Designing a minibinder against a green algal peptidylprolyl isomerase

A phenylalanine on one of the target's helices stands in the middle of a hydrophobic patch, with aromatic neighbours around it and polar loops at the rim. The target is a peptidylprolyl isomerase from Chlorophyta, possibly a single domain of it, and the binder is a helical protein of 82 residues. All structures and binding outcomes here are computed predictions, and none comes from an experiment.

Target sequence: MRVQPGDLVAVHYDVLDDDGSVIESSREKDQPVEFESGVGNVVGNPIFQGFDDAVQGLGIGERTSLEAEGPEWTKDLMFVVPREHPEIQRLEGRYKSTGGPQEGKIVELSNGGIALIAKIDEKQVVLDANHMLAGKKIKFELEVLDILRGNVPGGGMVV

Starting binder: DFRRALRRIVREALDEGDGGGYIGFKLDLAALLARYADEIEEIREEFSEIKEEILEVDPELARLFDQEVLDAAEKIKRRRQQ

A model of the two together, with the target as the first chain:
């Protein structure tokens, strides 16, 4: 039995950093990712699409490697805002109980967007709205754990 | 249903917290959004409510959640226009 579109697939993965060390493992938490094969291009997630592409035609217990990239990092999503700007005053009030705006803190802006405070000093705040994985290459080792033939889940894989 | 599965994935991610499981959450969320792609626009307000709930506990997870939902919604919108 080999993975084909429409199957429910359970996959264990290890996430590897640049030196080959495992930084996240589904095995350690006994939480394989479970998904319908053949739908990886639906939601614009390159890692999920990569998993779906990589498991096609694999049998249970077969392993493969995958490298995926996050979105392109762009300076157009970096914003330099004066310290006295009303938005910064809002952040000082909103986050007062946790020490206010600080370098490295993730904050919600008034437009609903979420940004990282990349830098903050007496004159300005630099906000980074890039994707969390922007500009990163991420390596995976995958193993197909299970295949449930040919249905959308009605009671298939454990969730 | 979609709403229940979505809240379960989020609850489990918040309850487990540690260990840098953000990639696992990203994958679980992507799989769910792909399965229920036709229903994503119907629950936009609930996505906003869930984002606010996550943000109070785990801002990194909230950032990831928001980005995945926005990317999926945009991709699905473009496909319908083709």
């Amino acid at each position: 039995m080999r993975v084909q579109p429409g199957d429910l697939v359970a996959v264990h993965y290890d996430v590897l950093d640049d030196d080959g060390s495992v930084i996240e493992s589904s095995r350690e938490k006994d939480q394989p990712v479970e998904f319908e094969s053949g739908v990886g291009n639906v939601v614009g997630n390159p890692i999920f699409q990569g998993f779906d592409d990589a498991v096609q035609g694999l049998g249970i217990g077969e392993r493969t490697s995958l490298e995926a990239e996050g979105p392109e990092w762009t300076k157009d999503l970096m914003f330099v805002v004066p310290r006295e700007h009303p938005e910064i005053q809002r952040l000082e009030g909103r986050y007062k109980s946790t020490g206010g705006p600080q370098e490295g803190k993730i904050v919600e802006l008034s437009n609903g967007g979420i940004a990282l405070i990349a830098k903050i000093d007496e004159k300005q705040v630099v906000l980074d709205a890039n994707h969390m994985l922007a500009g990163k290459k991420i390596k995976f080792e995958l193993e197909v754990l299970d295949i449930l033939r040919g249905n959308v889940p009605g009671g298939g894989m454990v969730v | 249903d979609f709403r229940r599965a979505l809240r379960r994935i989020v609850r489990e991610a918040l309850d487990e917290g540690d260990g840098g499981g953000y990639i696992g959450f990203k994958l679980d969320l992507a799989a769910l959004l792909a399965r229920y792609a036709d229903e994503i626009e119907e629950i936009r307000e609930e996505f906003s409510e869930i984002k606010e709930e996550i943000l109070e506990v785990d801002p990194e997870l909230a950032r990831l959640f928001d980005q995945e939902v926005l990317d999926a919604a945009e991709k699905i919108k473009r496909r319908r226009q083709q």

That phenylalanine is the target's F48. The binder's second helix lies over it, while the third runs along nearby loops. Each candidate mutates the binder and is compared with the working design, the best one so far.

What does I23M/K75S do, when I23 in the second helix rests on the target's V15, E24 and F140, and K75 in the third lies on V43 and G44 and hydrogen-bonds to the N41 backbone? It brings a predicted gain and becomes the working design. M23 keeps V15 and F140 and adds the target's Y13 and I47, while S75 bonds to the backbone of V42 and G44. A flexible methionine may fill the pocket better and a serine may fit closer to the loop, but their contributions cannot be separated.

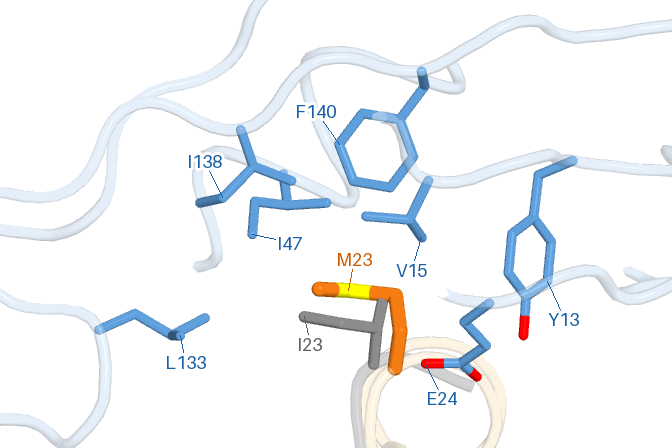
I23M among the target's Y13, V15, E24, I47, L133, I138 and F140, with the old side chain gray, the new one orange and target residues blue. Only one of the repeated predictions is pictured each time, with dashes for its possible hydrogen bonds; the description keeps to bonds found in a majority of the models.

How does D66N/R79Q fare in the third helix, where D66 touches the target's I114 and R79 its V42? Predicted binding is essentially unchanged, and the pair is set aside. N66 still touches I114, and Q79 trades packing for hydrogen bonds to the target's backbone at N41 and V42, perhaps an even exchange.

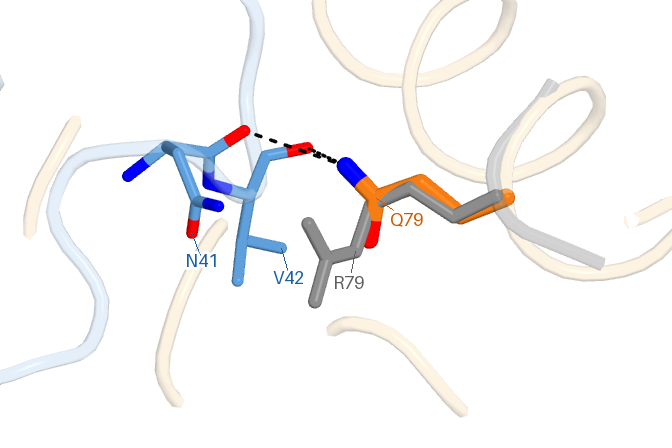
R79Q beside the target's N41 and V42.

What follows from E52Q, given that E52 in the second helix sits near a like charge, the target's E108? The result is a large predicted loss. The model cannot place this binder with confidence, so no contacts explain it. Removing a repulsion sounds helpful, but that expectation fails here.

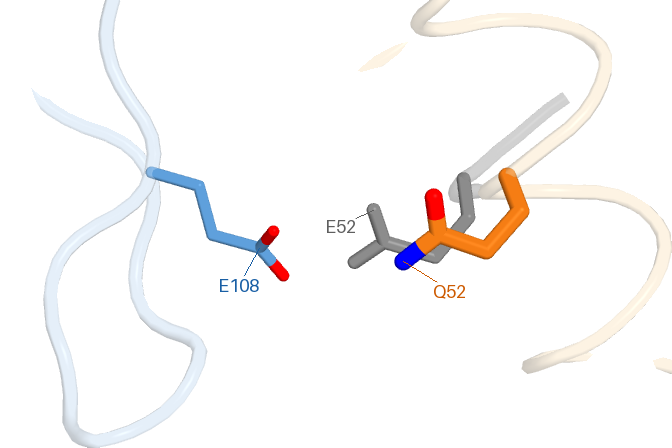
E52Q near the target's E108, overlaid on the working design's pose.

And E60V/D71T/R79L, in the third helix, where E60 lies on the target's I106 and M132, D71 hydrogen-bonds to H131, and R79 touches V42? The predicted effect is positive, and all three are carried forward. V60 and L79 keep the same partners, T71 settles on the target's G44, and the binder's K26 and E68 now bond to H131. Replacing charges with nonpolar groups plausibly suits these greasy partners, though no single mutation can take the credit.

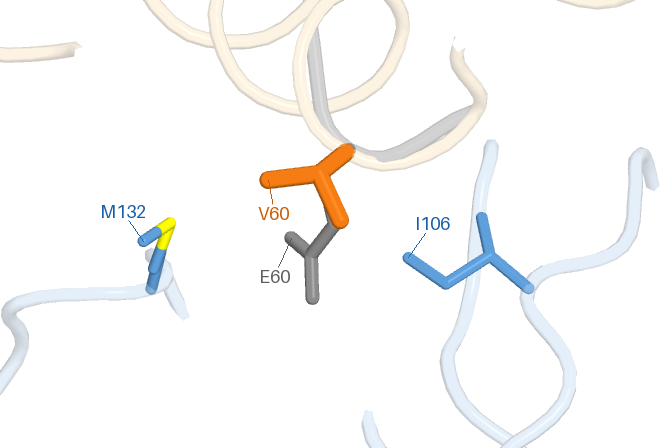
E60V against the target's I106 and M132.

What about M23L/L27A/L33P in the second helix, where M23 fills the pocket, L27 meets the target's Y13 and F51, and L33 grazes V43? The combination is predicted to destabilize the complex severely, and no reliable pose emerges. Alanine probably leaves a cavity and proline may disrupt the helix, but any of the three could be responsible.

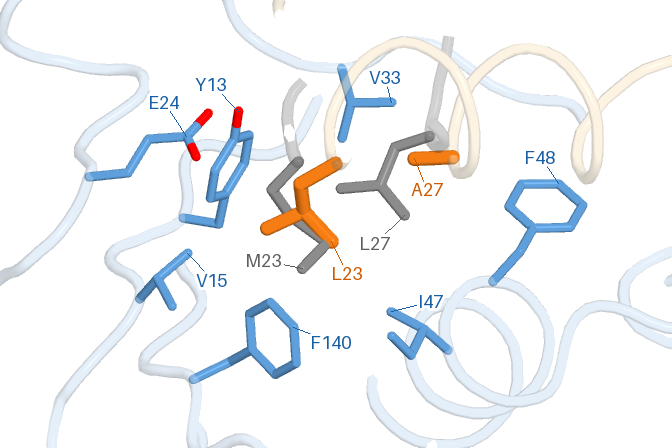
M23L and L27A with the target's Y13, V15, E24, V33, I47, F48 and F140, overlaid on the working design's pose.

How does E52P compare, again replacing the glutamate near the target's E108? Predicted binding holds level, and the working design stays. P52 has no lasting partner on the target, and the bond from the binder's K26 to H131 disappears. Glutamate is evidently not essential here, and the contacts do not reveal why proline is tolerated when glutamine is not.

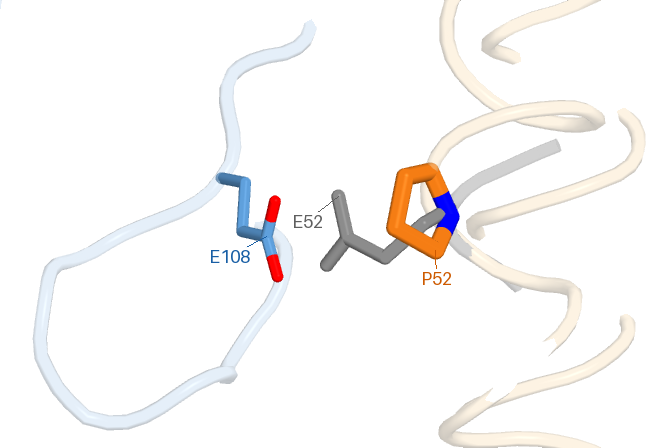
E52P near the target's E108.

What comes of G21T/A30M/E52Y, when the loop residue G21 brushes the target's E24, A30 in the second helix sits on N45 and F48, and E52 neighbours E108? There is a predicted loss. T21 hydrogen-bonds to E24, M30 reaches V43, and Y52 only skims R94 and E108. Meanwhile, the binder's G20 and G24 lose backbone bonds to the target's K29 and E24, suggesting that added bulk shifts the helix.

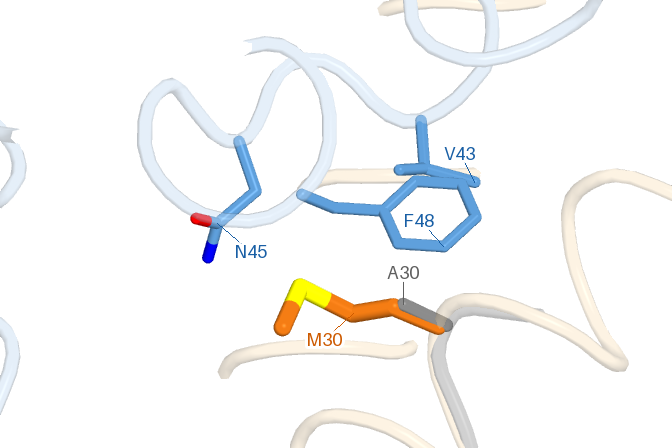
A30M beside the target's V43, N45 and F48.

What is the effect of R63L, where R63 in the third helix lies across the target's I106, I114 and M132 and hydrogen-bonds to the N130 backbone? Predicted binding is much weaker. Leucine retains all three packing partners but cannot make the bond, and the link from the binder's E68 to H131 also goes. Arginine probably serves twice, with a stem for the hydrophobic surface and a polar tip for the loop.

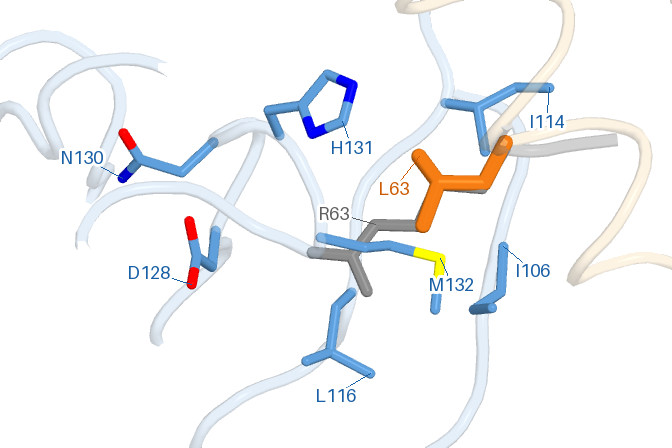
R63L with the target's I106, I114, L116, D128, N130, H131 and M132.

How does K26Y play out, with K26 in the second helix touching the target's I47 and L133 and bonding to H131? It is predicted to stabilize the complex and joins the working design. Y26 packs against N45, I47, H131 and L133 and hydrogen-bonds to N45, while the binder's Y22 regains contact with M132. The ring likely covers this partly nonpolar surface better than lysine while still offering a polar tip.

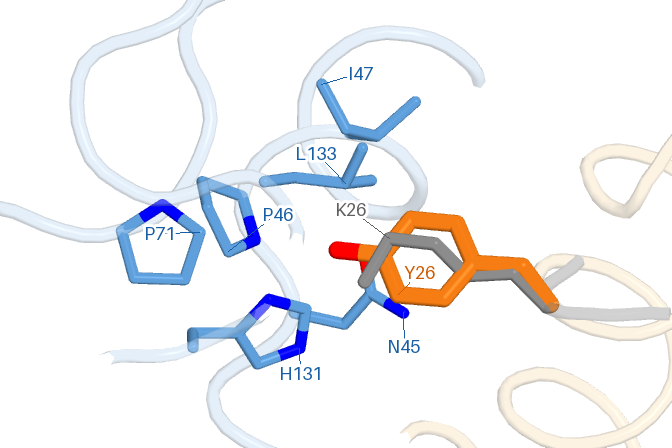
K26Y among the target's N45, P46, I47, P71, H131 and L133.

What happens with D28L/E52Y/A62Y, when D28 in the second helix skims the target's V33, E52 is near E108, and A62 in the third grazes I114? The predicted effect is negative. L28 and Y62 now press on those neighbours, and Y52 finds no steady partner. However, the binder's M23 loses V15 and its backbone bond to E24, and K51 leaves I114, so new peripheral contacts may come at the expense of established ones.

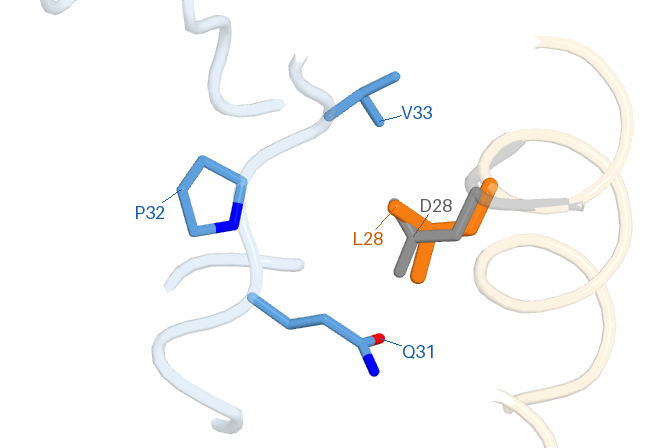
D28L beside the target's Q31, P32 and V33.

And G20E/Q67N, where G20 in the loop bonds through its backbone to the target's K29, and Q67 in the third helix rests on H131 and bonds to the backbone of N130 and M132? The prediction hardly moves, and neither is kept. E20 only brushes E24 and K29, while the shorter N67 retains H131 and the M132 bond. The lost bonds appear dispensable, at least in this combination.

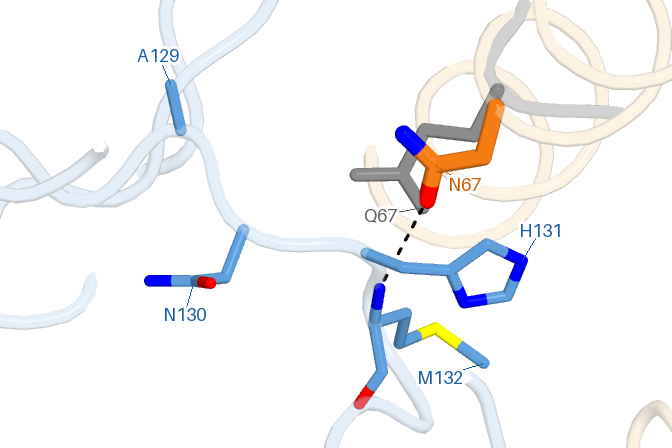
Q67N along the target's A129, N130, H131 and M132.

What does A30L/L33V yield in the second helix, with A30 on the target's N45 and F48, and L33 at the edge of V43? It yields a large predicted loss. L30 keeps the same partners and the new valine packs on V43, but the binder's L27 comes off F48 and Y26 packs less on N45. Either mutation might be unseating the helix.

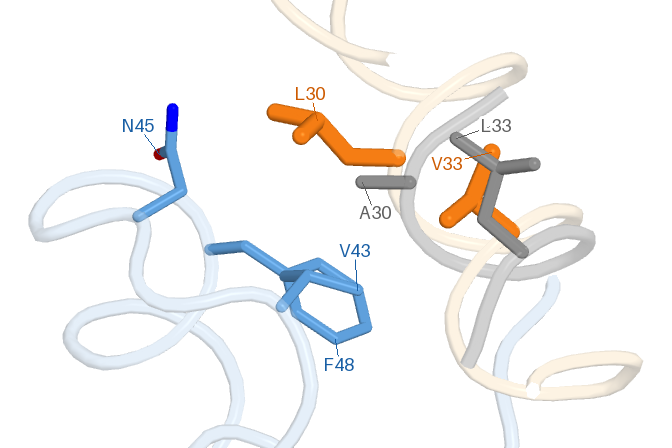
A30L and L33V beside the target's V43, N45 and F48.

How about A30E, which puts a charge where alanine meets the target's N45 and F48? Predicted binding falls sharply. E30 gains a hydrogen bond to N45, yet the binder's L27 loses F48 and Y26 loses H131. This spot probably has little room, and a carboxylate is a poor neighbour for the face of an aromatic ring.

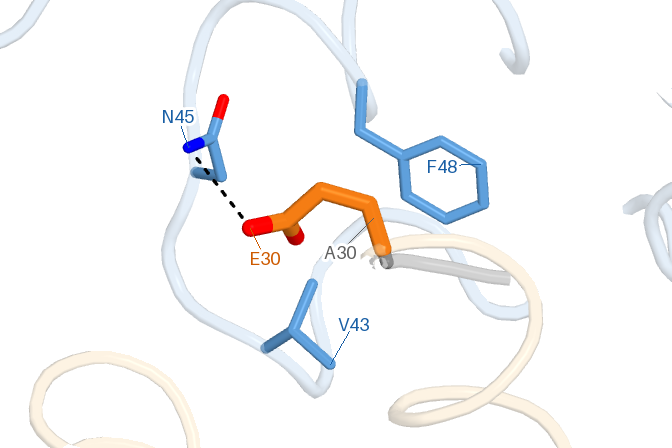
A30E against the target's V43, N45 and F48.

What does L33V do alone, given that L33 only grazes the target's V43? Its predicted effect is strongly negative. The valine has no steady target contact, and the binder's L27, A30 and T71 lose F48, N45 and G44, respectively. Valine favors helices less than leucine does and may disturb the binder's own packing. This mutation could by itself account for the predicted loss with A30L/L33V.

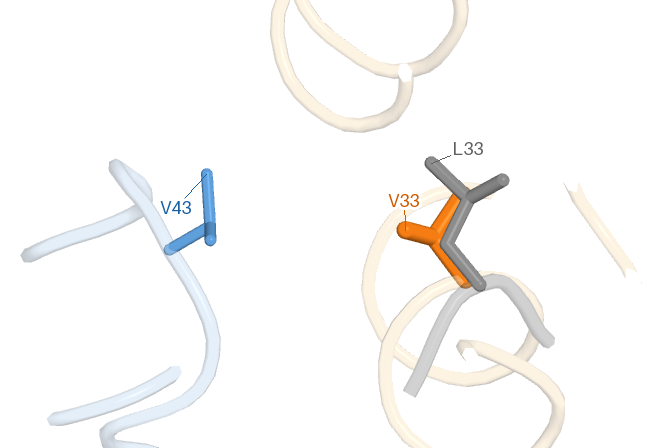
L33V near the target's V43.

How does Y26F/L27F/S75L fare, when Y26 bonds to the target's N45, L27 nestles among Y13, V33, I47, F48 and F51, and S75 bonds to the backbone of V42 and G44? It is predicted to destabilize the complex greatly. F26 loses the N45 bond and H131, F27 reaches F140 but leaves F48, and L75 loses steady contact. The binder's I76 and L79 also part from V42. Missing hydroxyls and a crowded pocket are both plausible causes.

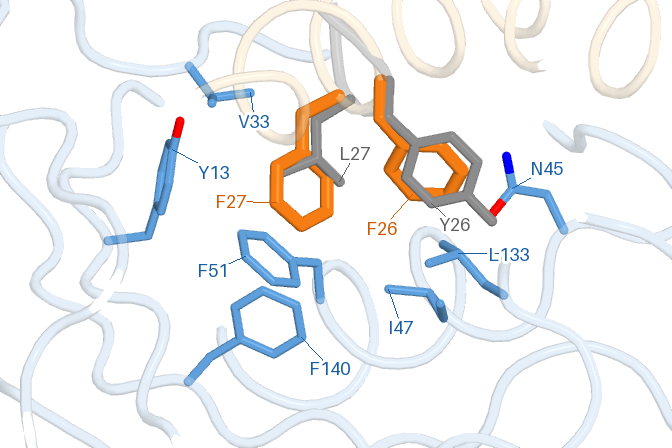
Y26F and L27F with the target's Y13, V33, N45, I47, F51, L133 and F140.

What results from Y22F/Q67K, where Y22 in the second helix touches the target's M132, and Q67 lies on H131 and bonds to the backbone of N130 and M132? Predicted binding stays about the same, so the working design stands. F22 adds L133, and K67 keeps H131 while bonding to the A129 backbone instead. Both seem to be workable substitutes.

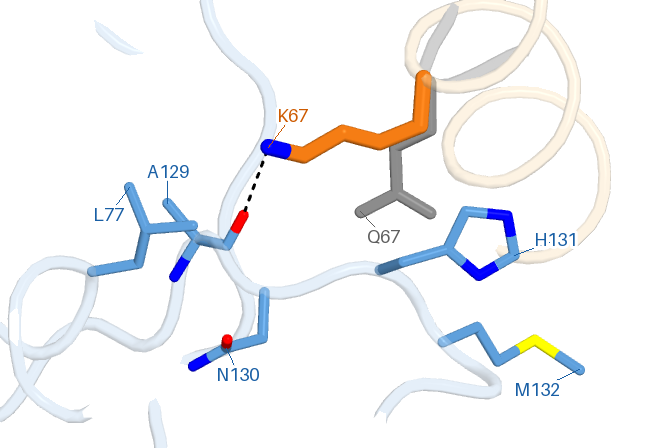
Q67K with the target's L77, A129, N130, H131 and M132.

The best design overall carries I23M/K26Y/E60V/D71T/K75S/R79L. Its predicted binding is far stronger than the starting binder's, and its interface is modelled with confidence.

Final binder: DFRRALRRIVREALDEGDGGGYMGFYLDLAALLARYADEIEEIREEFSEIKEEILEVDPVLARLFDQEVLTAAESIKRLRQQ

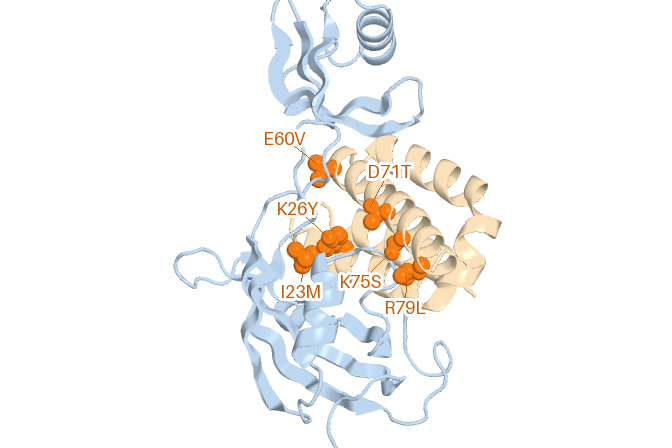
The final complex, with the target pale blue, the binder pale orange and side chains that differ from the start as orange spheres.

What, then, does this target want? The predictions favor a hydrophobic core supplied by the binder's second helix: methionine at 23 near the target's Y13, V15 and F140, leucine at 27 against F48 and F51, and a small alanine at 30. Tyrosine at 26 pairs a broad ring with a bond to the target's N45. In the third helix, they favor arginine at 63 to reach the N130 backbone and, with support only from combined mutations, valine at 60, small hydroxyl side chains at 71 and 75, and leucine at 79. Binder positions 22 and 67 appear more forgiving.

The predictions argue against glutamate at 30, valine at 33, glutamine at 52 and leucine at 63. They also suggest caution with added bulk, since new contacts repeatedly accompany weaker predicted binding when the second helix loses its hold on the target's F48 or E24.